The starting design is an antibody Fv directed at a lipoyl-binding domain-containing protein from Bacillaceae. It sits against a set of target strands and their neighboring loops, using both its heavy chain (HC) and its light chain (LC). All structures and binding effects described here are computed, and none has been tested experimentally.

Target sequence: MMEYEVFPKRWGNGQIITSPVKGSVVCIRVETGGKVLEQELIVMIREERGNVKQILTGTNGIVDKVSVKVGDKVVRGDVLLFIKEVL

Starting design: VH: QVQLVESGGGVVQPGRSLRLSCAASGFTVSSNFMHWVRQAPGKGLEWVAVIYGRNGRTYYTDSVKGRFTISRDNSKNTLYLQMNTLRAEDTAVYYCARERLESKYTYPGGMDVWGKGTTVTVSS VL: DIQMTQSPSSLSASVGDRVTITCRASQSIDLALNWYQQKPGKAPKLLIYAAIALQSGVPSRFSGSGSGTDFTLTISSLQPEDFATYYCQQYYSRPYTFGGGTKVEIK

Computed backbone of the complex, before any changes:
């Protein structure tokens, strides 16, 4: 199986945040147009075994798009949201 | 293996200063979120401060803002709490605690490693 | 600040009992809640994170449930080593406030 980057991928002046695991989205702390700060919690994903993966931003920025909603099932590499970086 | 050891507690008069140290082993302080949590005698837990692992941002509970400073010395792998203008209500056992980062972007959650605590008594 | 109200403040139970402890937040905190166990003279120990996830090494008799404002810690069959004080803590927003604690005592 190809190992995809499970964290921010660079895209122009922004980042694409992808799921690091297979699971269900159980918490989204951000919305389109919202400001985010580096190392703040943005998404929680519950794995089948009951663990919860808590996802932090990798940069300061503005949320460009939220691609998921609470309750959505995701697999590793699925897009969660887009962040436009603020330097 | 993974251990936190606080020191620097003692008995001091109101208005004085004290610096607490928290020596870490088995992991790197600057790679994790590091917290101070206190517990007054016979009371519950109170979160005091955090320093973020990579960016070094700090946050405090309101009752200590402007008086306490959380910091770290990465060369010594040590967390500090500088406590100025101490008041009787600051009397407590002070714990340092690690909130482990799994990577730059994920963590399993919670304060998973705690020190044994160091006691600060502020009395005249 | 987000206030965390724990109930009961204390309870007495026998070995083998099912014990339920509740925690209520003054506003929605989604799943951003931890549960800790503390024995006298010892530092707290993390049991549950993200309201529902069992910390590694914690016995499966412990479980967490709830979201939003109402949360529950359950011990399915109380053991002698479970007599302790239990604290919830929200980490939705700073300051990361704790509940007042629930002391679980031997009946």
């Amino acid at each position: 199986m190809m190992e995809y980057e499970v964290f921010p991928k660079r895209w122009g002046n922004g980042q694409i945040i992808t799921s690091p695991v297979k699971g269900s989205v159980v918490c989204i702390r951000v919305e389109t147009g919202g400001k985010v700060l580096e190392q703040e919690l943005i998404v929680m994903i519950r794995e089948e075994r009951g663990n919860v993966k808590q996802i932090l931003t990798g940069t300061n920025g503005i949320v460009d798009k939220v691609s998921v909603k609470v309750g959505d099932k995701v697999v590793r590499g699925d897009v969660l949201l887009f962040i436009k970086e603020v330097l | 293996q993974v251990q936190l050891v606080e020191s620097g507690g003692g008995v001091v008069q109101p208005g004085r200063s004290l610096r607490l140290s928290c020596a870490a082993s088995g992991f790197t302080v600057s790679s994790n979120f590091m917290h101070w949590v206190r517990q007054a005698p016979g009371k519950g837990l109170e979160w005091v401060a955090v320093i973020y692992g990579r960016n070094g941002r700090t946050y405090y509970t309101d009752s200590v803002k402007g008086r306490f400073t959380i910091s770290r010395d990465n060369s010594k792998n040590t967390l500090y709490l500088q406590m100025n203008t101490l008041r009787a209500e600051d009397t407590a056992v002070y714990y340092c605690a690690r909130e482990r980062l799994e990577s730059k972007y994920t963590y399993p959650g919670g304060m998973d490693v705690w020190g044994k605590g160091t006691t600060v008594t502020v009395s005249s | 600040d987000i206030q965390m109200t724990q109930s009961p403040s204390s309870l007495s139970a026998s070995v083998g009992d099912r014990v339920t402890i509740t925690c209520r937040a003054s506003q929605s905190i989604d799943l951003a809640l931890n549960w800790y166990q503390q024995k006298p003279g010892k530092a707290p120990k993390l049991l549950i994170y993200a309201a529902i996830a069992l910390q590694s090494g914690v016995p499966s008799r412990f479980s967490g449930s709830g979201s939003g404002t109402d949360f529950t810690l359950t011990i399915s069959s109380l053991q002698p080593e479970d007599f302790a004080t239990y604290y919830c803590q929200q980490y939705y927003s700073r300051p990361y406030t704790f509940g007042g604690g629930t002391k679980v005592e031997i009946k």

Numbering is sequential along each chain, and residues without an HC or LC label belong to the target. CDR-H3 pairs backbone to backbone with Gln54 and Leu56, while CDR-H2 hydrogen-bonds to the loop carrying Glu38 and Gln39. The light chain covers Val26, Cys27, Arg29, Met44 and Val52. Salt bridges join HC Glu102 to Lys53 and LC Arg94 to Glu40. Each variant is compared with the parent sequence, the best design up to that point.

Once HC arginine 54 to lysine and LC alanine 32 to glutamate are made, the predicted interaction is about as strong as in the parent sequence, which stays. In CDR-L1, LC Ala32 only grazes Met44, whereas glutamate reaches Leu41 and Met44 and forms a salt bridge with Arg29. HC Lys54 settles against Gln39. Losses may offset these gains, since HC Tyr105 leaves Phe7 and LC Tyr91 leaves Met44.

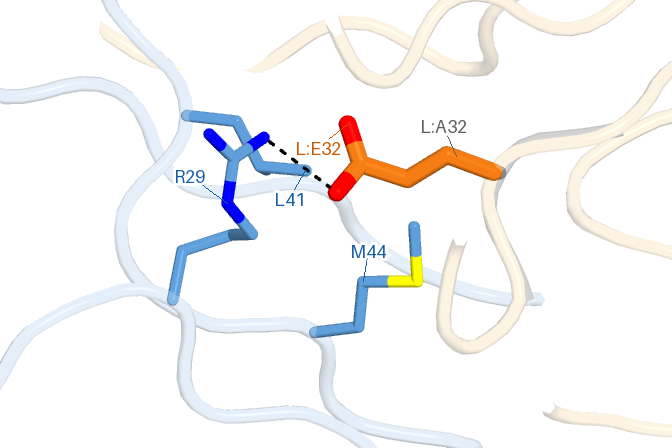
LC alanine 32 to glutamate is shown beside Arg29, Leu41 and Met44, with the old side chain gray, the new one orange and target residues blue. The close-ups each come from a single predicted structure, whose polar contacts are dashed; the description keeps to bonds found in a majority of the models.

The variant with HC asparagine 55 to tyrosine, HC lysine 104 to tyrosine, LC tyrosine 91 to asparagine and LC tyrosine 92 to glutamate is predicted to underperform the parent sequence by far. It cannot be placed reliably on the target, so its contacts are unknown. HC Lys104 has no stable contact to lose, but the other original residues hydrogen-bond to Glu38, Gln39, Gln54 and Arg29. Disturbing these anchors together may be the cause.

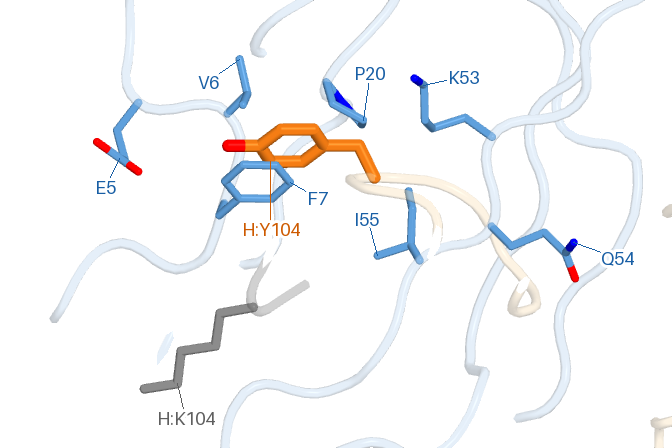
HC lysine 104 to tyrosine is overlaid on the parent's pose near Phe7, Lys53, Gln54 and Ile55.

Pairing HC threonine 58 to lysine with LC alanine 32 to leucine seems to help binding in the model, and this becomes the parent sequence. LC Leu32 lies against Arg29, Leu41 and Met44, although LC Tyr91 again leaves Met44. Leucine may suit this largely nonpolar patch because it fills the space without burying a charge, as glutamate would. HC position 58 makes no lasting contact with either side chain, but its contribution cannot be excluded.

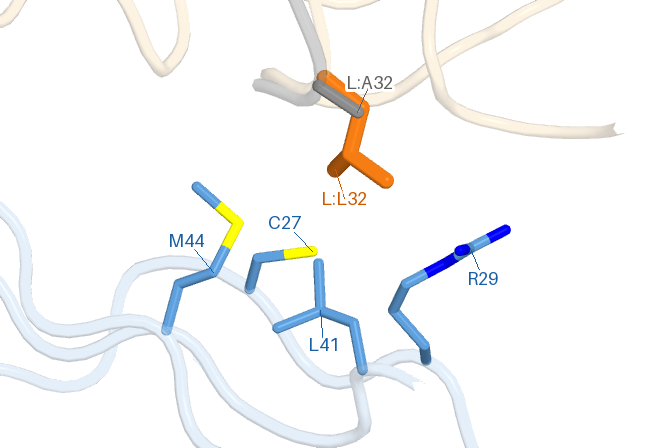
LC alanine 32 to leucine is shown with Cys27, Arg29, Leu41 and Met44.

The form carrying HC glycine 53 to proline, HC tyrosine 107 to phenylalanine, HC proline 108 to leucine and LC aspartate 30 to glutamine is predicted to grip the target more tightly, and becomes the parent sequence. HC Pro53 rests on Gln39 and hydrogen-bonds to it through its backbone, where glycine hardly reaches. HC Phe107, lacking the hydroxyl, adds Leu41 to its contacts with Gln54 and Leu56. HC Leu108 and LC Gln30 keep their predecessors' contacts.

Nearby, HC Arg54 gains a hydrogen bond to Gln39, HC Arg57 gains a salt bridge to Glu40, and LC Tyr91 returns to Met44. HC Phe33 leaves Gln39 and HC Asn55 releases Glu38. No single replacement can be credited.

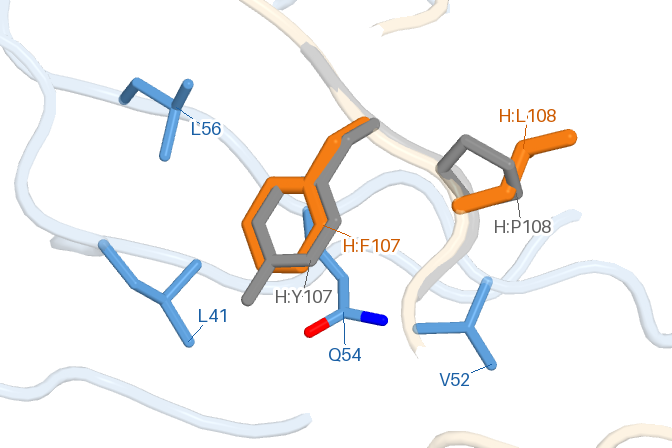
HC tyrosine 107 to phenylalanine and proline 108 to leucine are shown with Leu41, Val52, Gln54 and Leu56.

With HC phenylalanine 33 to tyrosine and HC tyrosine 52 to tryptophan, the modeled interaction is undermined. HC Tyr33 trades packing on Leu56 for a hydrogen bond to the Gln39 backbone. In the parent, HC Tyr52 touches Gln39 and hydrogen-bonds to Glu40, but tryptophan keeps only Gln39. HC Asn55 and HC Arg57 also lose their hold on this loop, which probably outweighs the new contacts.

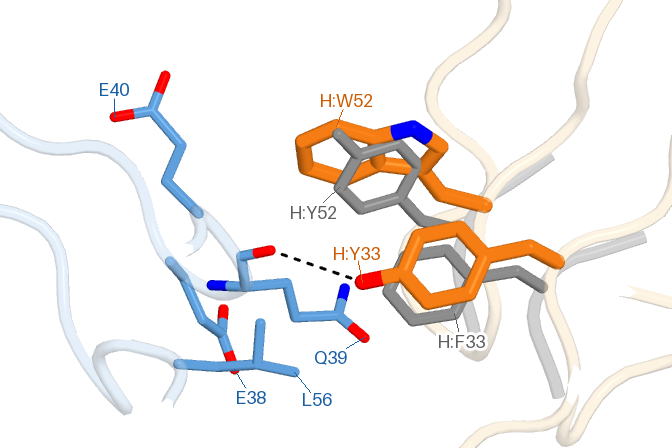
HC tyrosine 52 to tryptophan and phenylalanine 33 to tyrosine are shown with Glu38, Gln39, Glu40 and Leu56.

The variant combining HC lysine 104 to leucine, LC leucine 31 to methionine, LC tyrosine 92 to leucine and LC arginine 94 to histidine falls short of the parent sequence in predicted binding. LC Met31 still meets Val26, and HC Leu104 only brushes the target. The likelier costs lie in CDR-L3, where LC Leu92 nearly loses Arg29 and the shorter, mostly neutral LC His94 forms no salt bridge with Glu40. HC Tyr52 and HC Arg57 let go of Glu40 too.

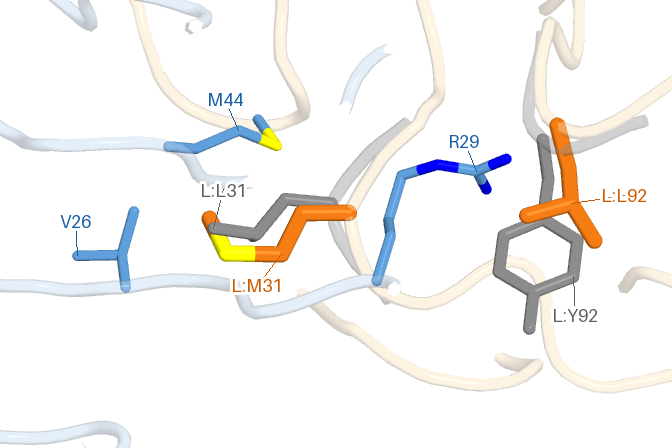
LC leucine 31 to methionine and tyrosine 92 to leucine are shown with Val26, Arg29 and Met44.

Together, LC isoleucine 52 to leucine and LC tyrosine 91 to phenylalanine seem to hurt modeled binding severely. LC Leu52 keeps Arg46 but loses Val52. LC Phe91 has no hydroxyl to hydrogen-bond with Gln54, and it also leaves Met44. Both replacements are chemically conservative, which suggests that exact shape and polar pairing matter here.

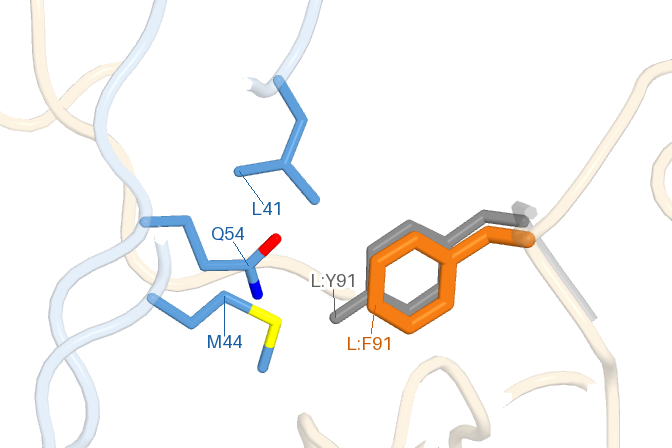
LC tyrosine 91 to phenylalanine is shown with Leu41, Met44 and Gln54.

The form with HC phenylalanine 33 to tryptophan, HC leucine 108 to isoleucine, LC tyrosine 91 to phenylalanine and LC tyrosine 92 to histidine is expected to grip less tightly. HC Trp33 keeps Leu56, and LC His92 adds a hydrogen bond to Arg29. However, both LC Phe91 and HC Ile108 lose hydrogen bonds to Gln54, and CDR-H2 loosens around Gln39. Since LC Phe91 retains Met44 this time, the missing hydroxyl looks like its recurring liability.

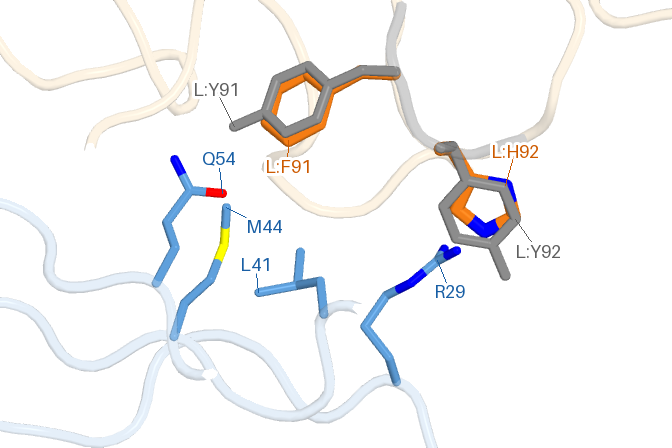
LC tyrosine 91 to phenylalanine and tyrosine 92 to histidine are shown with Arg29, Leu41, Met44 and Gln54.

Once HC tyrosine 52 to arginine, HC leucine 101 to isoleucine, HC tyrosine 105 to phenylalanine and HC leucine 108 to phenylalanine are made, the predicted interaction is greatly weakened. The CDR-H3 replacements preserve their contacts, and HC Ile101 sits closer to Leu56. HC Arg52 bonds to the Gln39 backbone but misses Glu40, while HC Arg54 and HC Arg57 lose their bonds to that loop. Crowding so much positive charge into CDR-H2 may disrupt its arrangement.

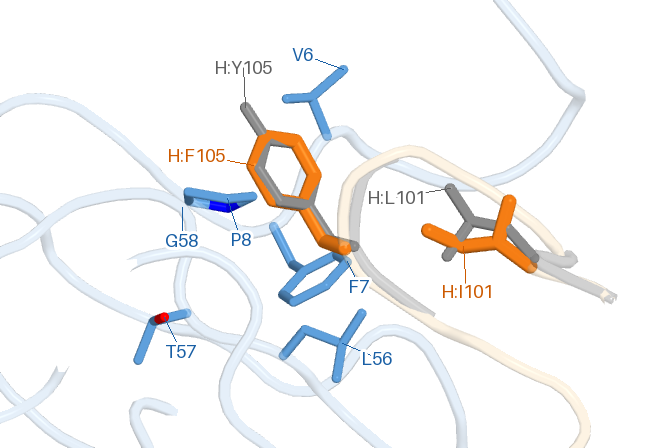
HC tyrosine 105 to phenylalanine and leucine 101 to isoleucine are shown with Phe7, Pro8, Leu56 and Gly58.

The variant with HC tyrosine 52 to histidine and HC phenylalanine 107 to tryptophan underperforms the parent sequence in the prediction. HC Trp107 reproduces the phenylalanine's contacts, though HC Tyr105 slips off Pro8. HC His52 hydrogen-bonds to Gln39 but misses Glu40, and the HC Arg57 salt bridge disappears. Like tryptophan and arginine, histidine apparently cannot put a hydrogen-bond donor where tyrosine does.

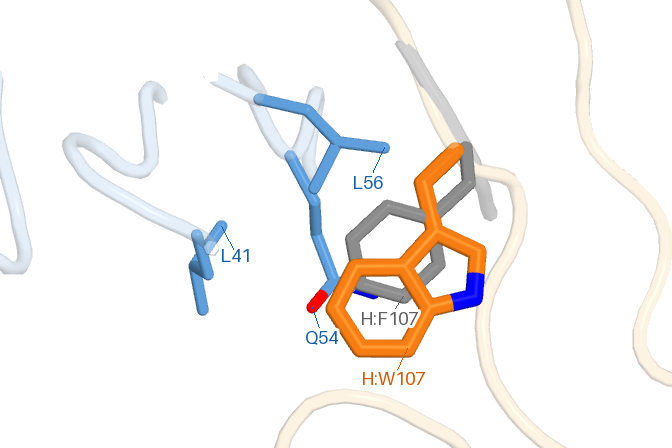
HC phenylalanine 107 to tryptophan is shown with Leu41, Gln54 and Leu56.

The combination of HC arginine 57 to glutamine, LC leucine 32 to proline, LC tyrosine 92 to leucine and LC arginine 94 to glycine appears very harmful to computed binding. Both arginine salt bridges to Glu40 vanish, along with the HC Tyr52 hydrogen bond. The compact LC Pro32 keeps Met44 but loses Arg29 and Leu41. LC Leu92 holds Arg29 this time, so the other replacements are likelier causes.

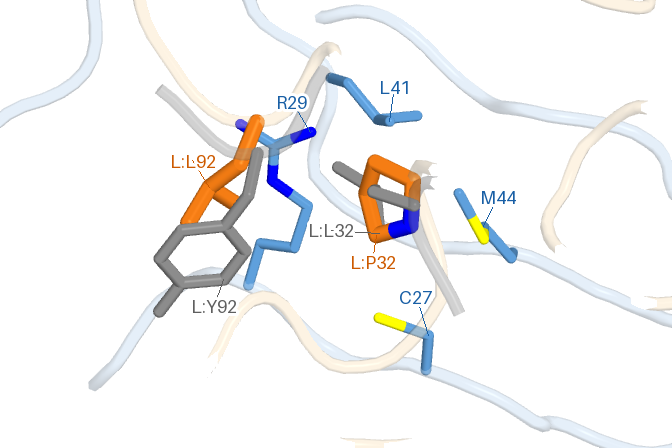
LC leucine 32 to proline and tyrosine 92 to leucine are shown with Cys27, Arg29, Leu41 and Met44.

The form with HC serine 31 to lysine and HC glutamate 99 to aspartate is predicted to grip more tightly, and becomes the parent sequence. Neither position, in CDR-H1 and CDR-H3 respectively, touches the target consistently before or after. HC Thr106 now lies against Gln54 and Ile55, while HC Glu102 loses packing on Lys53 and LC Tyr91 leaves Met44. An indirect adjustment of CDR-H3 is plausible but unproven.

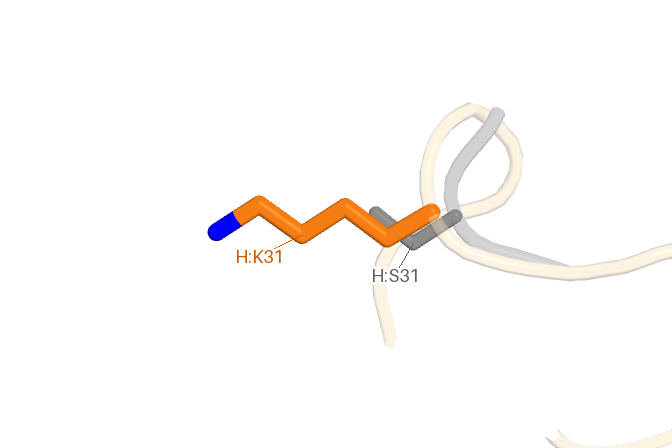
HC serine 31 to lysine is shown, with no target residue near enough to draw.

With HC asparagine 55 to aspartate, HC phenylalanine 107 to tyrosine, LC leucine 31 to isoleucine and LC alanine 50 to serine, the computed interaction is badly undermined. HC Asp55 keeps its bond to Gln39 but brings negative charge near Glu38 and Glu40. HC Tyr107 loses Leu41, mirroring the earlier gain with phenylalanine, and HC Tyr105 and HC Thr106 shed packing. LC Ile31 keeps its contacts, and a new hydrogen bond from LC Ser50 to Gln54 evidently does not compensate.

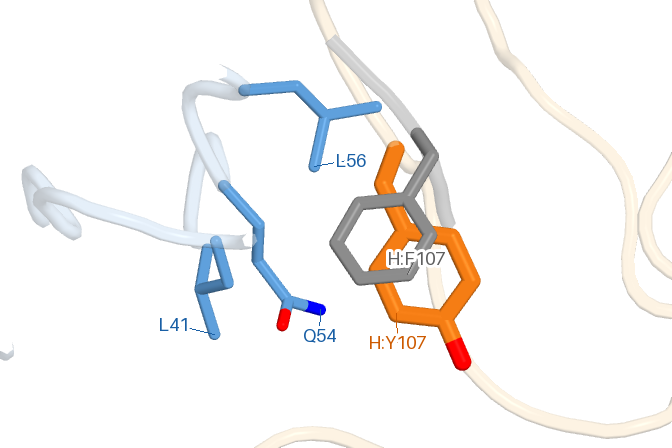
HC phenylalanine 107 to tyrosine is shown with Leu41, Gln54 and Leu56.

The variant with LC isoleucine 52 to glutamate and LC arginine 94 to histidine trails the parent sequence in predicted binding. LC Glu52 forms a salt bridge with Arg46 but gives up nonpolar packing on Val52. As before, LC His94 comes with the loss of Glu40 by LC position 94, HC Tyr52 and HC Arg57, suggesting that these contacts support one another.

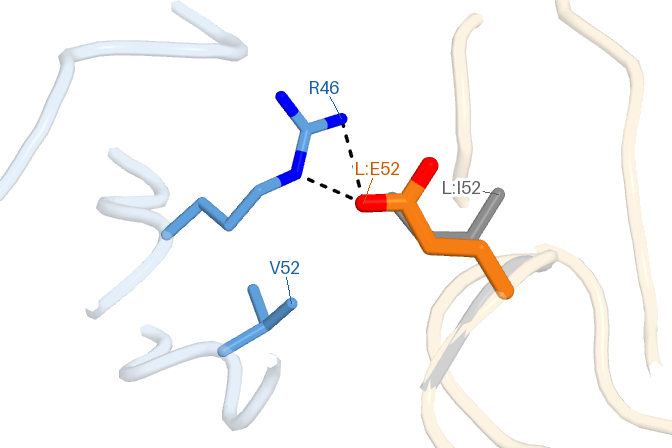
LC isoleucine 52 to glutamate is shown with Arg46 and Val52.

Pairing HC serine 30 to arginine with HC lysine 104 to glutamate seems to hurt predicted binding sharply. Neither position has a persistent target contact, yet HC Thr106 leaves Gln54 and HC Phe107 leaves Leu41. The charge reversal may unsettle CDR-H3, but the contacts do not explain so large a drop.

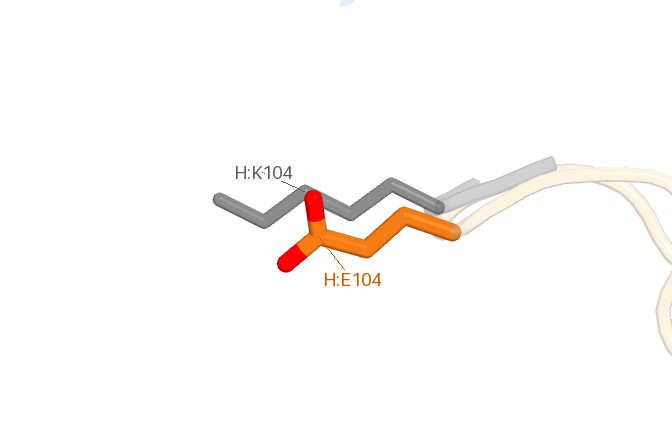
HC lysine 104 to glutamate is shown, with no target residue within drawing range.

The best design overall is the parent sequence established by HC Lys31 and HC Asp99. It also carries HC Pro53, HC Lys58, HC Phe107, HC Leu108, LC Gln30 and LC Leu32. Its interface is modeled with confidence, and it is predicted to bind far better than the start.

Final design: VH: QVQLVESGGGVVQPGRSLRLSCAASGFTVSKNFMHWVRQAPGKGLEWVAVIYPRNGRKYYTDSVKGRFTISRDNSKNTLYLQMNTLRAEDTAVYYCARDRLESKYTFLGGMDVWGKGTTVTVSS VL: DIQMTQSPSSLSASVGDRVTITCRASQSIQLLLNWYQQKPGKAPKLLIYAAIALQSGVPSRFSGSGSGTDFTLTISSLQPEDFATYYCQQYYSRPYTFGGGTKVEIK

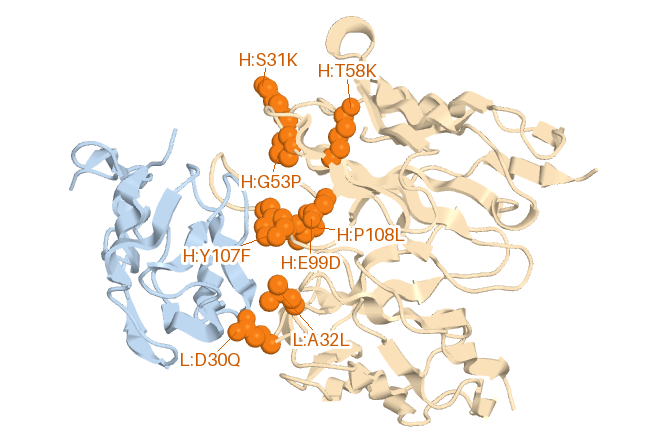
The final complex is shown with the target pale blue, the binder pale orange and side chains that differ from the start as orange spheres.

The predictions favor nonpolar side chains over Leu41, Met44, Val52 and Leu56, supplied by LC Leu32, LC Ile52, HC Phe33 and HC Phe107. They favor CDR-H3 backbone pairing with Gln54 and Leu56, an aromatic ring at HC position 105 against Phe7 and Pro8, and the LC Tyr91 hydroxyl on Gln54. The acidic loop from Glu38 to Glu40 is best met by HC Tyr52, a neutral HC Asn55 and the positive charges of HC Arg54, HC Arg57 and LC Arg94. Because replacements always come in groups, each preference is an inference. The predictions argue against giving up Glu40 contacts, trading nonpolar packing for an isolated polar bond, and assuming that conservative or noncontacting replacements are harmless.